# Side-chain changes in a minibinder against a Lachnospiraceae flagellar protein

Target, a flagellar hook-associated protein 2 C-terminal domain-containing protein from Lachnospiraceae: MRSRINSIITQNRLISRAKSRARTQSTNIGKVLNNSSNNGNNTSKAIKNQATQNNKELSKADMQAKTNFTNIRDAAEDLKGHTKKLLLMPGKDWDELTEDEISGFKEKAVSEVASMIEDYNKMIKSMTKEGGRVNELYLDQVKNYFKSSKADLEEMGITQSKDGTLEVNYETLKTADAKKLRDVFCTAGGFSDRVSKKAEDIISNAETNLVVINKNQYAGNYTYNRYGSDIFDYISNGGKYNARG

Starting minibinder, 68 residues: MSVSEKREKIKEYVEENGGILDLDELFDIFSSSGPKPKSDDEMDREISIFNKTVVDVVEKLDDDDDDE

Backbone model:
């Protein structure tokens, strides 16, 4: 009973702390070695094998998060590009547009809205896949932006699915009122403007996570190499000017 | 809690965890240490400050020469 409980607790602590406490994991290994002097060889191997498996799992999780935050950043950048184009349309005072110019605006705006929604959906899916506290807060805010424009968006054929992505009835969108398209997508304070500003926040957060992921991978490799005999080569090649010379 | 005190908490977290960061855990510590944001604008400002502080700490620790 005590052995089984200690094994589960020790394994969960090593997995949880391997992401967060490389120095503490080193201390725990030394402590176990000291306490097991008569059986140190077997205990030392078991601790080293578990630390190796924990480092593998951290590297895989970090690579998955790196992929997800890269996808989030790229989708949010593309989304922001489309919203910025929409916010510059039609490029003339509304009252000065001819019927032909309104028709041209509508064709351009509908095309840009379709592209915006494609990238909006990529962003939502990538954020949902990664999860995390800040992503979930931003996802809730973006869903509320749809709700604030729900009547107008649904009239134009744009509906929100349960997963937060948007569905477009393209025939309905193509026949939408041009002034409503302008007010929702091409005007400050409208849906596109709110989404564009939130995309900037989402990009900034994704970039922060990418900086940290790169730092964690470096620190995790340093801790593993310190016990695995590769420490000198890793410091010499990867330490650059941050290592003590 | 002031920005300076929040920065020190992040530095302590980094030192305690050997340089490996869990941003969800750190954000929970950061957000629980001060007044709760009452609006989306306040939440967005708090997240921005948090992210800037994390990057500053991470980049300054790379430049730091403390382990003599």
């Amino acid at each position: 009973m005590r052995s089984r409980i200690n094994s589960i607790i020790t394994q969960n602590r090593l997995i949880s702390r391997a992401k967060s406490r490389a120095r503490t994991q080193s201390t725990n290994i030394g402590k176990v070695l000291n306490n097991s002097s008569n059986n140190g060889n077997n205990t030392s191997k078991a601790i080293k094998n578990q630390a190796t498996q924990n480092n593998k799992e951290l590297s895989k999780a970090d690579m998955q998060a790196k992929t997800n935050f890269t996808n989030i950043r790229d989708a949010a950048e593309d989304l922001k590009g489309h919203t910025k184009k929409l916010l510059l349309m039609p490029g003339k005072d509304w009252d000065e547009l001819t019927e032909d110019e309104i028709s041209g605006f509508k064709e351009k705006a509908v095309s840009e809205v379709a592209s915006m929604i494609e990238d909006y959906n990529k962003m939502i899916k990538s954020m949902t896949k990664e999860g995390g506290r800040v992503n979930e807060l931003y996802l809730d805010q973006v869903k509320n932006y749809f709700k604030s424009s729900k009547a107008d968006l649904e009239e134009m054929g744009i509906t929100q699915s349960k997963d937060g992505t948007l569905e477009v009835n393209y025939e309905t969108l193509k026949t939408a009122d041009a002034k409503k398209l302008r007010d929702v997508f091409c005007t400050a304070g409208g849906f596109s403007d709110r989404v564009s500003k939130k995309a900037e926040d989402i990009i900034s957060n994704a970039e922060t996570n990418l900086v940290v992921i790169n730092k964690n991978q470096y620190a995790g490799n340093y801790t593993y190499n310190r016990y695995g005999s590769d420490i000198f080569d890793y410091i010499s090649n990867g330490g650059k000017y941050n290592a003590r010379g | 809690m002031s920005v300076s005190e929040k920065r020190e908490k992040i530095k302590e977290y980094v030192e305690e965890n050997g340089g490996i960061l869990d941003l969800d855990e750190l954000f929970d510590i950061f957000s629980s240490s001060g007044p709760k944001p009452k609006s989306d604008d306040e939440m967005d400002r708090e997240i921005s400050i948090f992210n800037k502080t994390v990057v500053d700490v991470v980049e300054k620790l790379d430049d730091d020469d403390d382990d003599e």

The site was mostly helical. On one side, the binder's helix 2 met target Gly132, Arg133, Val134 and Leu137. Binder helix 3 ran from target Leu137, Tyr138 and Gln141, past the charged Lys198 and Asp201, to Asn205, Thr208 and Lys215. The binder loop leading into helix 2 lay by target Val212 and Asn216.

Every structure here was a model, and every gain, loss or tie was a computational estimate rather than a measurement. Each variant was built on the parent, the best design up to that point, and all changes were in the binder.

## The acidic tail and helix 2

Following Asp65→Ala and Asp67→Ala, the binder was predicted to hold the target about as tightly as the parent. Neither tail position made a lasting contact with the target, as aspartate or as alanine. The pose moved somewhat, but the two charges appeared dispensable. The parent was kept.

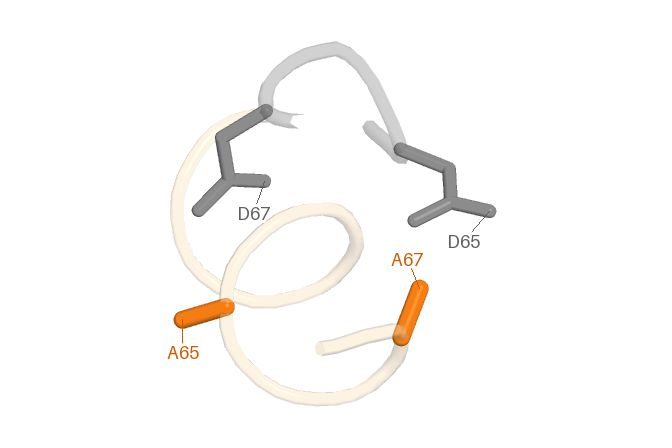
Asp65→Ala and Asp67→Ala, with old side chains gray and new ones orange; target residues, blue in these close-ups, were too distant to be drawn. In every panel, a dashed line is a polar contact in that particular model; some don't hold up in repeat predictions, and the text doesn't count them.

The variant with Asp24→Asn and Ser33→Leu showed a gain in predicted affinity. Asn24 did what the aspartate had done, resting against target Gly132 and Arg133 and hydrogen bonding to the Arg133 backbone. Position 33 stayed clear of the target. The pose adjusted, and binder Asp28, already salt-bridged to Arg133, now also lay against it. A neutral amide may have suited a backbone partner while being cheaper to shield from water than a carboxylate, but neither change was tested alone. Both were carried into the new parent.

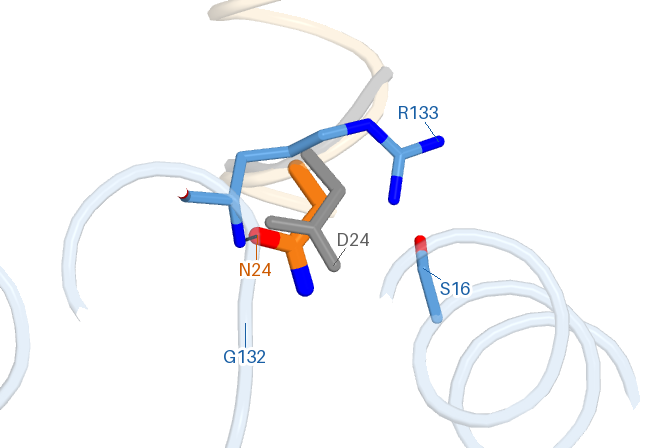
Asp24→Asn, with target Ser16, Gly132 and Arg133.

As for Asp65→Asn, the modelled binder ended up binding about as well as before. In this parent, Asp65 sat near the like-charged target Asp233. Asparagine removed that pairing and, in a different pose, found no steady partner. As with alanine earlier, the charge here seemed to matter little, and the change was dropped.

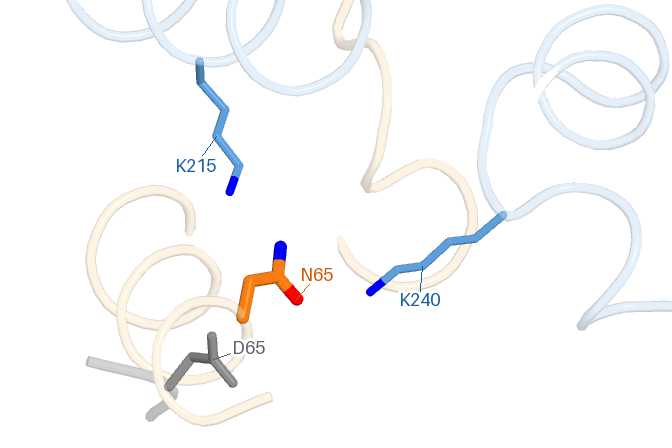
Asp65→Asn, with target Lys215 and Lys240.

## The facing sides of helices 2 and 3

Against the parent, the variant with Ile47→Arg, Val58→Ile and Asp62→Tyr lost heavily on predicted affinity. In the parent, Ile47 nestled against target Val134 and Tyr138, Val58 leaned on Lys215, and binder Asp62 formed a salt bridge with that lysine. The variant could not be placed reliably, so its contacts were unknown. Putting a charge on a hydrophobic patch and removing a salt bridge were both plausible costs, though no single change could be blamed.

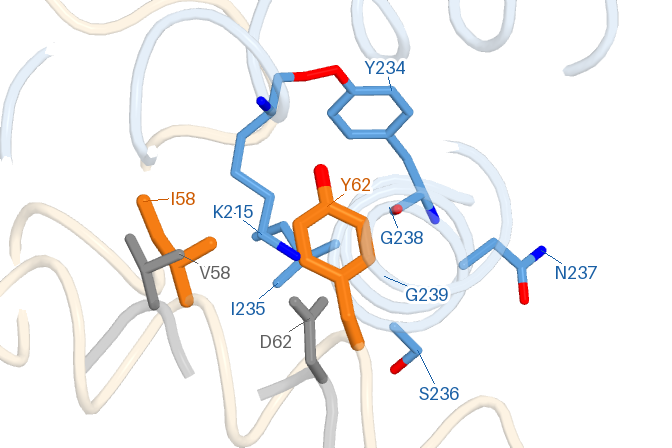
Asp62→Tyr and Val58→Ile, laid onto the parent's pose, with target Lys215 and the stretch from Tyr234 to Gly239.

Following Gly18→Ala, Glu25→Arg and Phe27→Asp, computed binding was about as tight as the parent's. Phe27 had covered target Arg133, Val134 and Leu137. In a different pose, Asp27 lay against Gly132 and Arg133 and hydrogen bonded to the Arg133 backbone. Position 18 traded a glancing contact with target Ile231 for equally faint ones with Lys215 and Tyr227, while position 25 stayed unengaged. The new polar contact may have offset the lost aromatic packing, but the parent was retained.

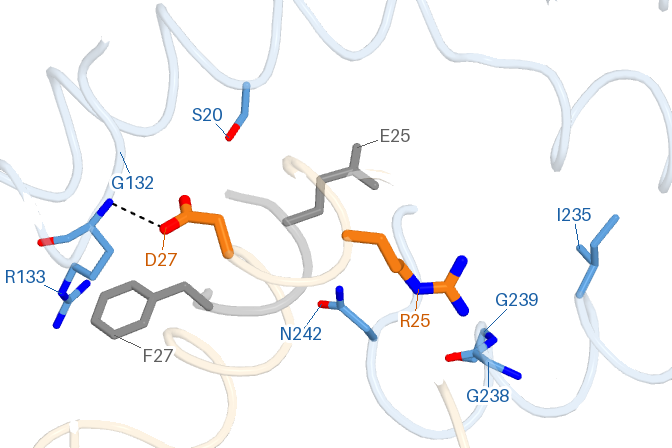
Phe27→Asp and Glu25→Arg, with target residues including Ser20, Gly132, Arg133 and Ile235.

Variant Asp40→Asn, modelled against the target, showed a loss in affinity. Asp40 had sat firmly against target Gln141, whereas asparagine only grazed it and the binder took a different pose. Since the two side chains are nearly the same size, the carboxylate probably mattered, perhaps for steadying this early part of helix 3. The aspartate stayed.

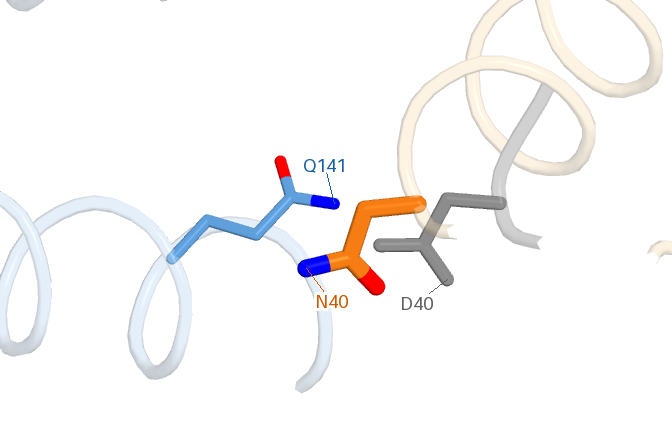
Asp40→Asn, with target Gln141.

## The loop before helix 2 and the middle of helix 3

As for Ile20→Tyr, the binder ended up binding better in the prediction. Isoleucine had only brushed target Asn216. In a different pose, tyrosine settled against both Asn216 and Tyr222. The longer, flat side chain apparently reached surface that isoleucine could not, including an aromatic partner. With no other change present, the gain belonged to Tyr20, and this variant became the parent.

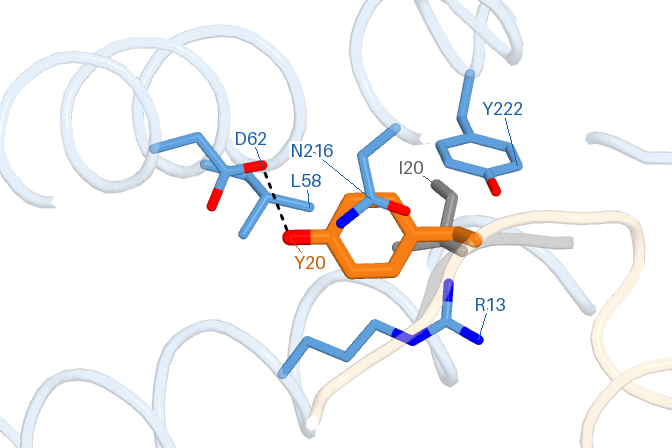
Ile20→Tyr, with target Arg13, Leu58, Asp62, Asn216 and Tyr222.

Against the parent, the variant with Asp44→Met and Asn51→Tyr lost by a wide margin on computed affinity. Asp44 had hydrogen bonded to target Gln141 and formed a salt bridge with Lys198, despite lying near the like-charged Asp201. Asn51 had hydrogen bonded to target Asn205 and rested on Thr208. No trustworthy pose emerged for the variant. Replacing compact polar groups with bulkier, greasier ones likely disrupted this network, though the two effects could not be separated.

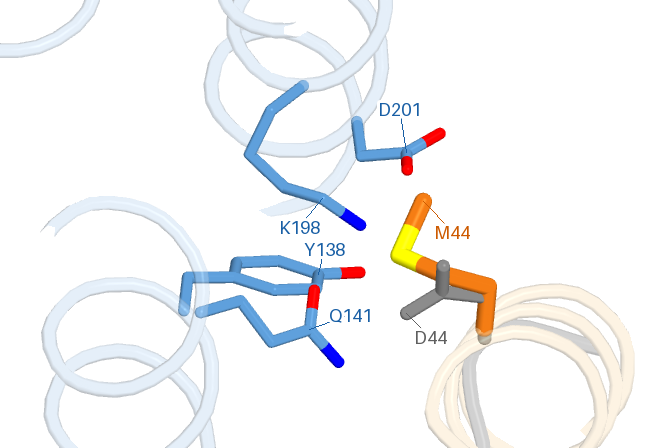
Asp44→Met, laid onto the parent's pose, with target Tyr138, Gln141, Lys198 and Asp201.

Following Asn17→Lys, Leu23→Met and Ser48→Arg, the binder was expected to bind more tightly. Ser48 had no regular partner, but arginine formed a salt bridge with target Asp201. Met23 kept leucine's contacts with target Asn209 and Val212 while giving up Thr208, and position 17 remained out of contact. As the pose moved, Tyr20 gained packing against target Asp62, and binder Val54 left Thr208.

The salt bridge was the most obvious candidate for the gain, since it supplied a positive charge where binder Asp44 lay close to target Asp201. That remained an inference, and all three changes entered the new parent.

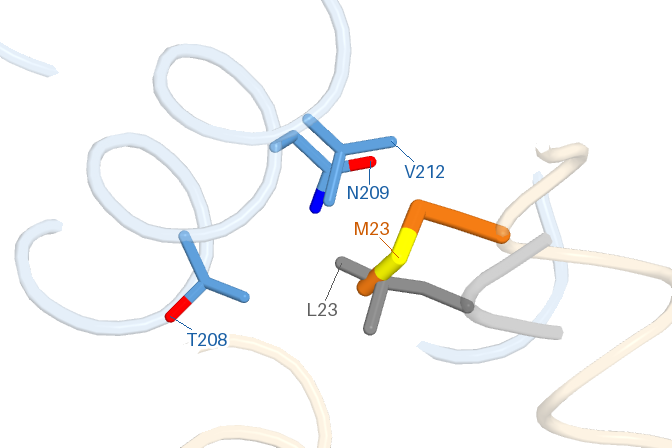
Leu23→Met, with target Thr208, Asn209 and Val212.

## Helix 2, helix 3 and their edges

The variant with Met23→Gln and Asn24→His showed a large loss in predicted affinity. Gln23 still touched target Asn209 but no longer Val212, a hydrophobic surface that both leucine and methionine had covered. His24 gave up the hydrogen bond to the Arg133 backbone, bonding instead to target Glu130 and lying against Gly132.

The binder also moved. Tyr20 came away from target Leu58 and Tyr222, and Arg48 approached the like-charged Lys198, although Val54 regained Thr208. Either change could have unsettled the fit, and neither was kept.

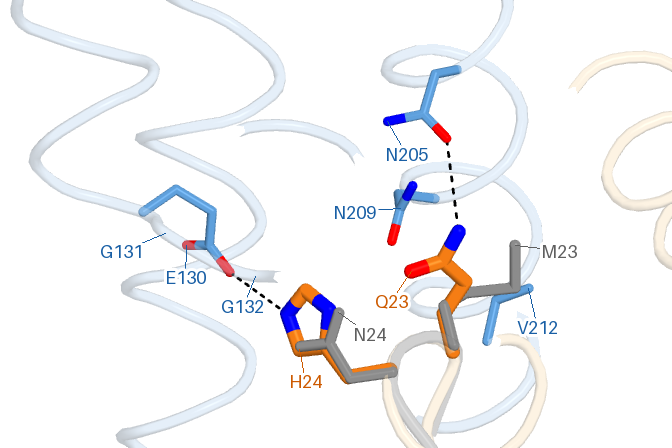
Met23→Gln and Asn24→His, with target Glu130, Gly131, Gly132, Asn205, Asn209 and Val212.

As for Glu59→Lys, modelled binding came out about the same as before. Neither side chain engaged the target, which was consistent with a charge reversal having little effect beyond some movement of the pose. The parent stood.

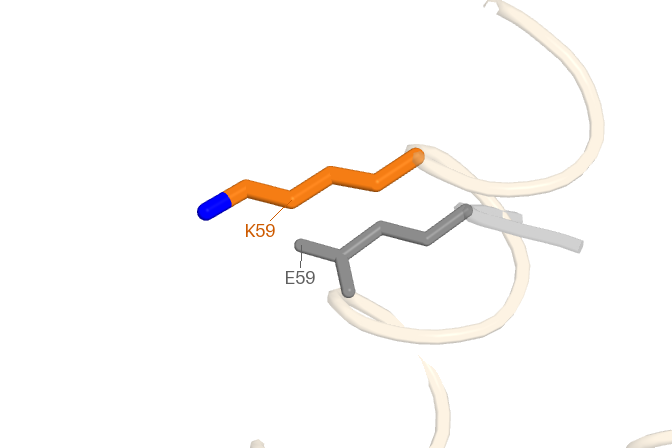
Glu59→Lys, with no target residue near enough to be drawn.

Against the parent, the variant with Asp28→Tyr and Asp44→Ser fell far behind on predicted affinity. In a different pose, Tyr28 lay against target Lys240, and the salt bridge to Arg133 was gone. Ser44 hydrogen bonded to target Gln141 and Lys198 and avoided the repulsion from Asp201, but it could not form a salt bridge. Together the results suggested that neutral contacts were poor substitutes for these charge pairs, without showing which mattered more.

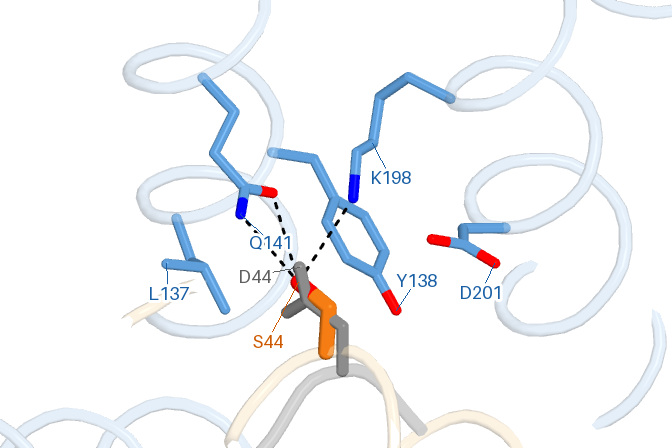
Asp44→Ser, with target Leu137, Tyr138, Gln141, Lys198 and Asp201.

Following Gly19→Val and Glu25→Gln, the binder was predicted to bind much less tightly. The backbone of Gly19 had hydrogen bonded to target Asn221. With valine, that bond moved to Thr223, and neighbouring Tyr20 lost Tyr222 as the pose shifted. Position 25 again made no lasting contact, and arginine there had been part of a neutral variant. Suspicion therefore fell on valine, whose branched side chain restricts a loop more than glycine does, though it was not tested alone.

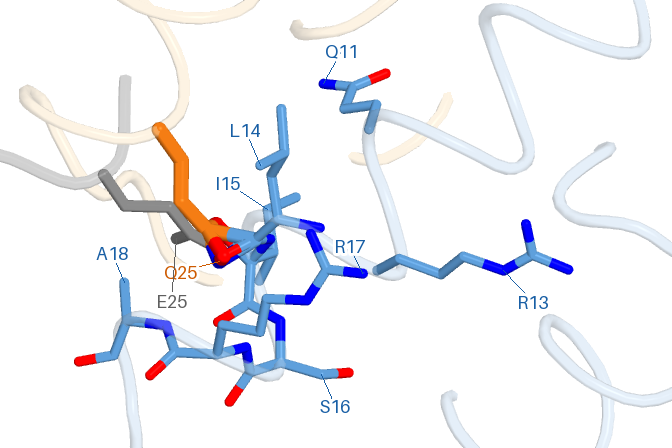
Glu25→Gln, with target Gln11 and the stretch from Arg13 to Ala18.

## The Leu137 and Gln141 side of the site

Variant Met43→Phe, evaluated against the target, showed a steep drop in computed affinity. Methionine had fitted against target Leu137, while phenylalanine lost that contact and merely skimmed Gln141. The binder shifted, and Tyr20 separated from target Asp62 and Tyr222. Hydrophobicity alone was evidently insufficient, and the rigid ring probably could not follow the surface as the flexible methionine did.

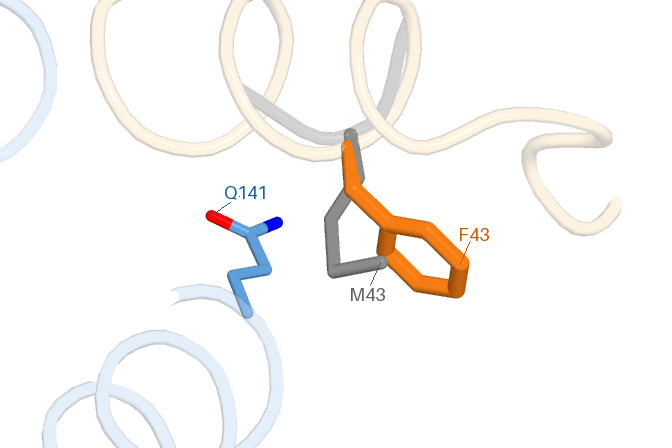
Met43→Phe, with target Gln141.

As for Asp40→Ser and Asp44→Glu, the binder ended up binding far worse in the model. Ser40 made only faint contact with target Gln141, as asparagine had. Glu44 kept the Gln141 hydrogen bond and the Lys198 salt bridge, added packing on Gln141, and remained near Asp201.

In the shifted pose, Asn51 and Val54 gained packing on target Asn205 and Thr208 respectively, but Arg48 neared Lys198 and Tyr20 lost Tyr222. Losing Asp40 had already been unfavorable alone, so the longer acid at position 44 was not necessarily responsible.

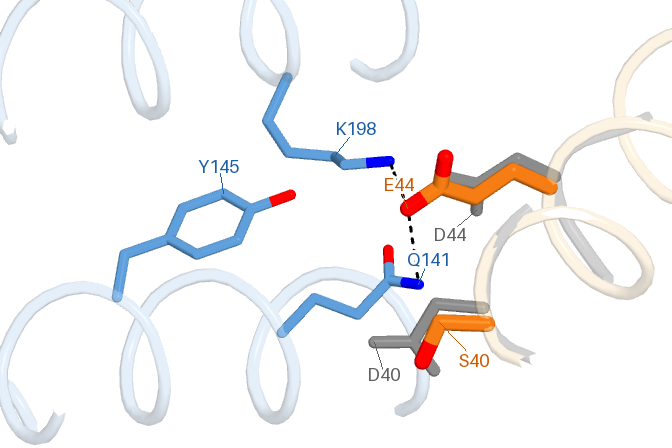
Asp44→Glu and Asp40→Ser, with target Gln141, Tyr145 and Lys198.

Against the parent, the Ile29→Asp variant lost on predicted affinity. Neither residue had a steady target partner, so the contacts did not explain the loss or the different pose. Aspartate may have destabilized helix 2 or its packing within the binder. The isoleucine was retained.

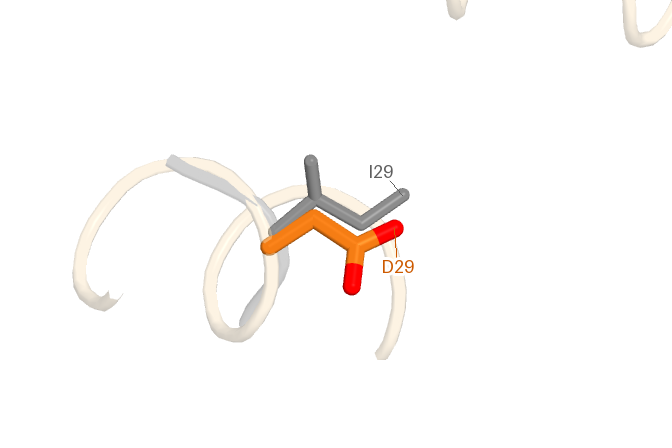
Ile29→Asp, with no target residue near enough to be drawn.

## What the predictions favored at this site

The best design carried Asn17→Lys, Ile20→Tyr, Leu23→Met, Asp24→Asn, Ser33→Leu and Ser48→Arg. Its predicted binding was far better than that of the starting design, and its interface was modelled with confidence.

Its sequence: MSVSEKREKIKEYVEEKGGYLDMNELFDIFSSLGPKPKSDDEMDREIRIFNKTVVDVVEKLDDDDDDE

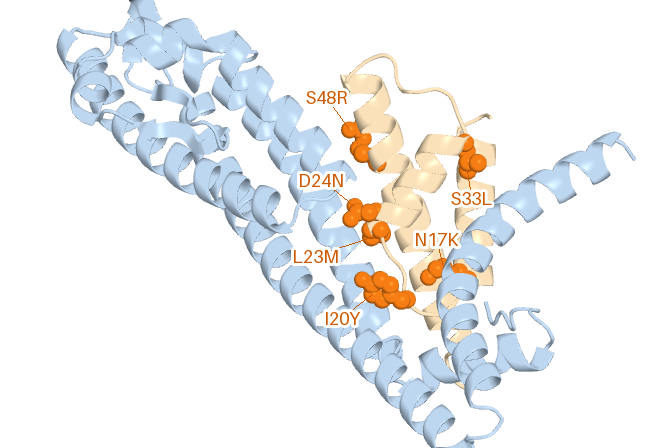
The whole final complex, with the target pale blue, the binder pale orange and side chains that differ from the start shown as orange spheres.

In the binder loop, the predictions favored tyrosine at position 20, which in the best design lay against target Leu58, Asp62, Asn216 and Tyr222 and hydrogen bonded to that Asp62. Several large predicted losses coincided with this ring leaving Tyr222. On either side, Gly19 and Leu21 made backbone hydrogen bonds to target Asn221 and Asn216.

In helix 2, the favored designs had a hydrophobic residue at position 23 over target Val212, asparagine at 24 for the Arg133 backbone, and aspartate at 28 for the Arg133 charge. Phe27 covered target Val134 and Leu137, although one variant tolerated its replacement in a different pose.

Helix 3 did best with Asp40 beside target Gln141, flexible Met43 on Leu137 and aliphatic Ile47 on Val134 and Tyr138. Asp44 and Arg48 complemented target Lys198 and Asp201, Asn51 bonded to Asn205, and Val55 and Val58 rested on Thr208 and Lys215. Much of this evidence came from combined changes, and Val55 was never varied.

The predictions argued most directly against asparagine at binder position 40, phenylalanine at 43 and aspartate at 29. Less directly, they discouraged a branched residue at 19, a polar one at 23, a charge at 47, and removing the acids at 28 and 44. Changing the charge at positions 59, 65 and 67 made little predicted difference.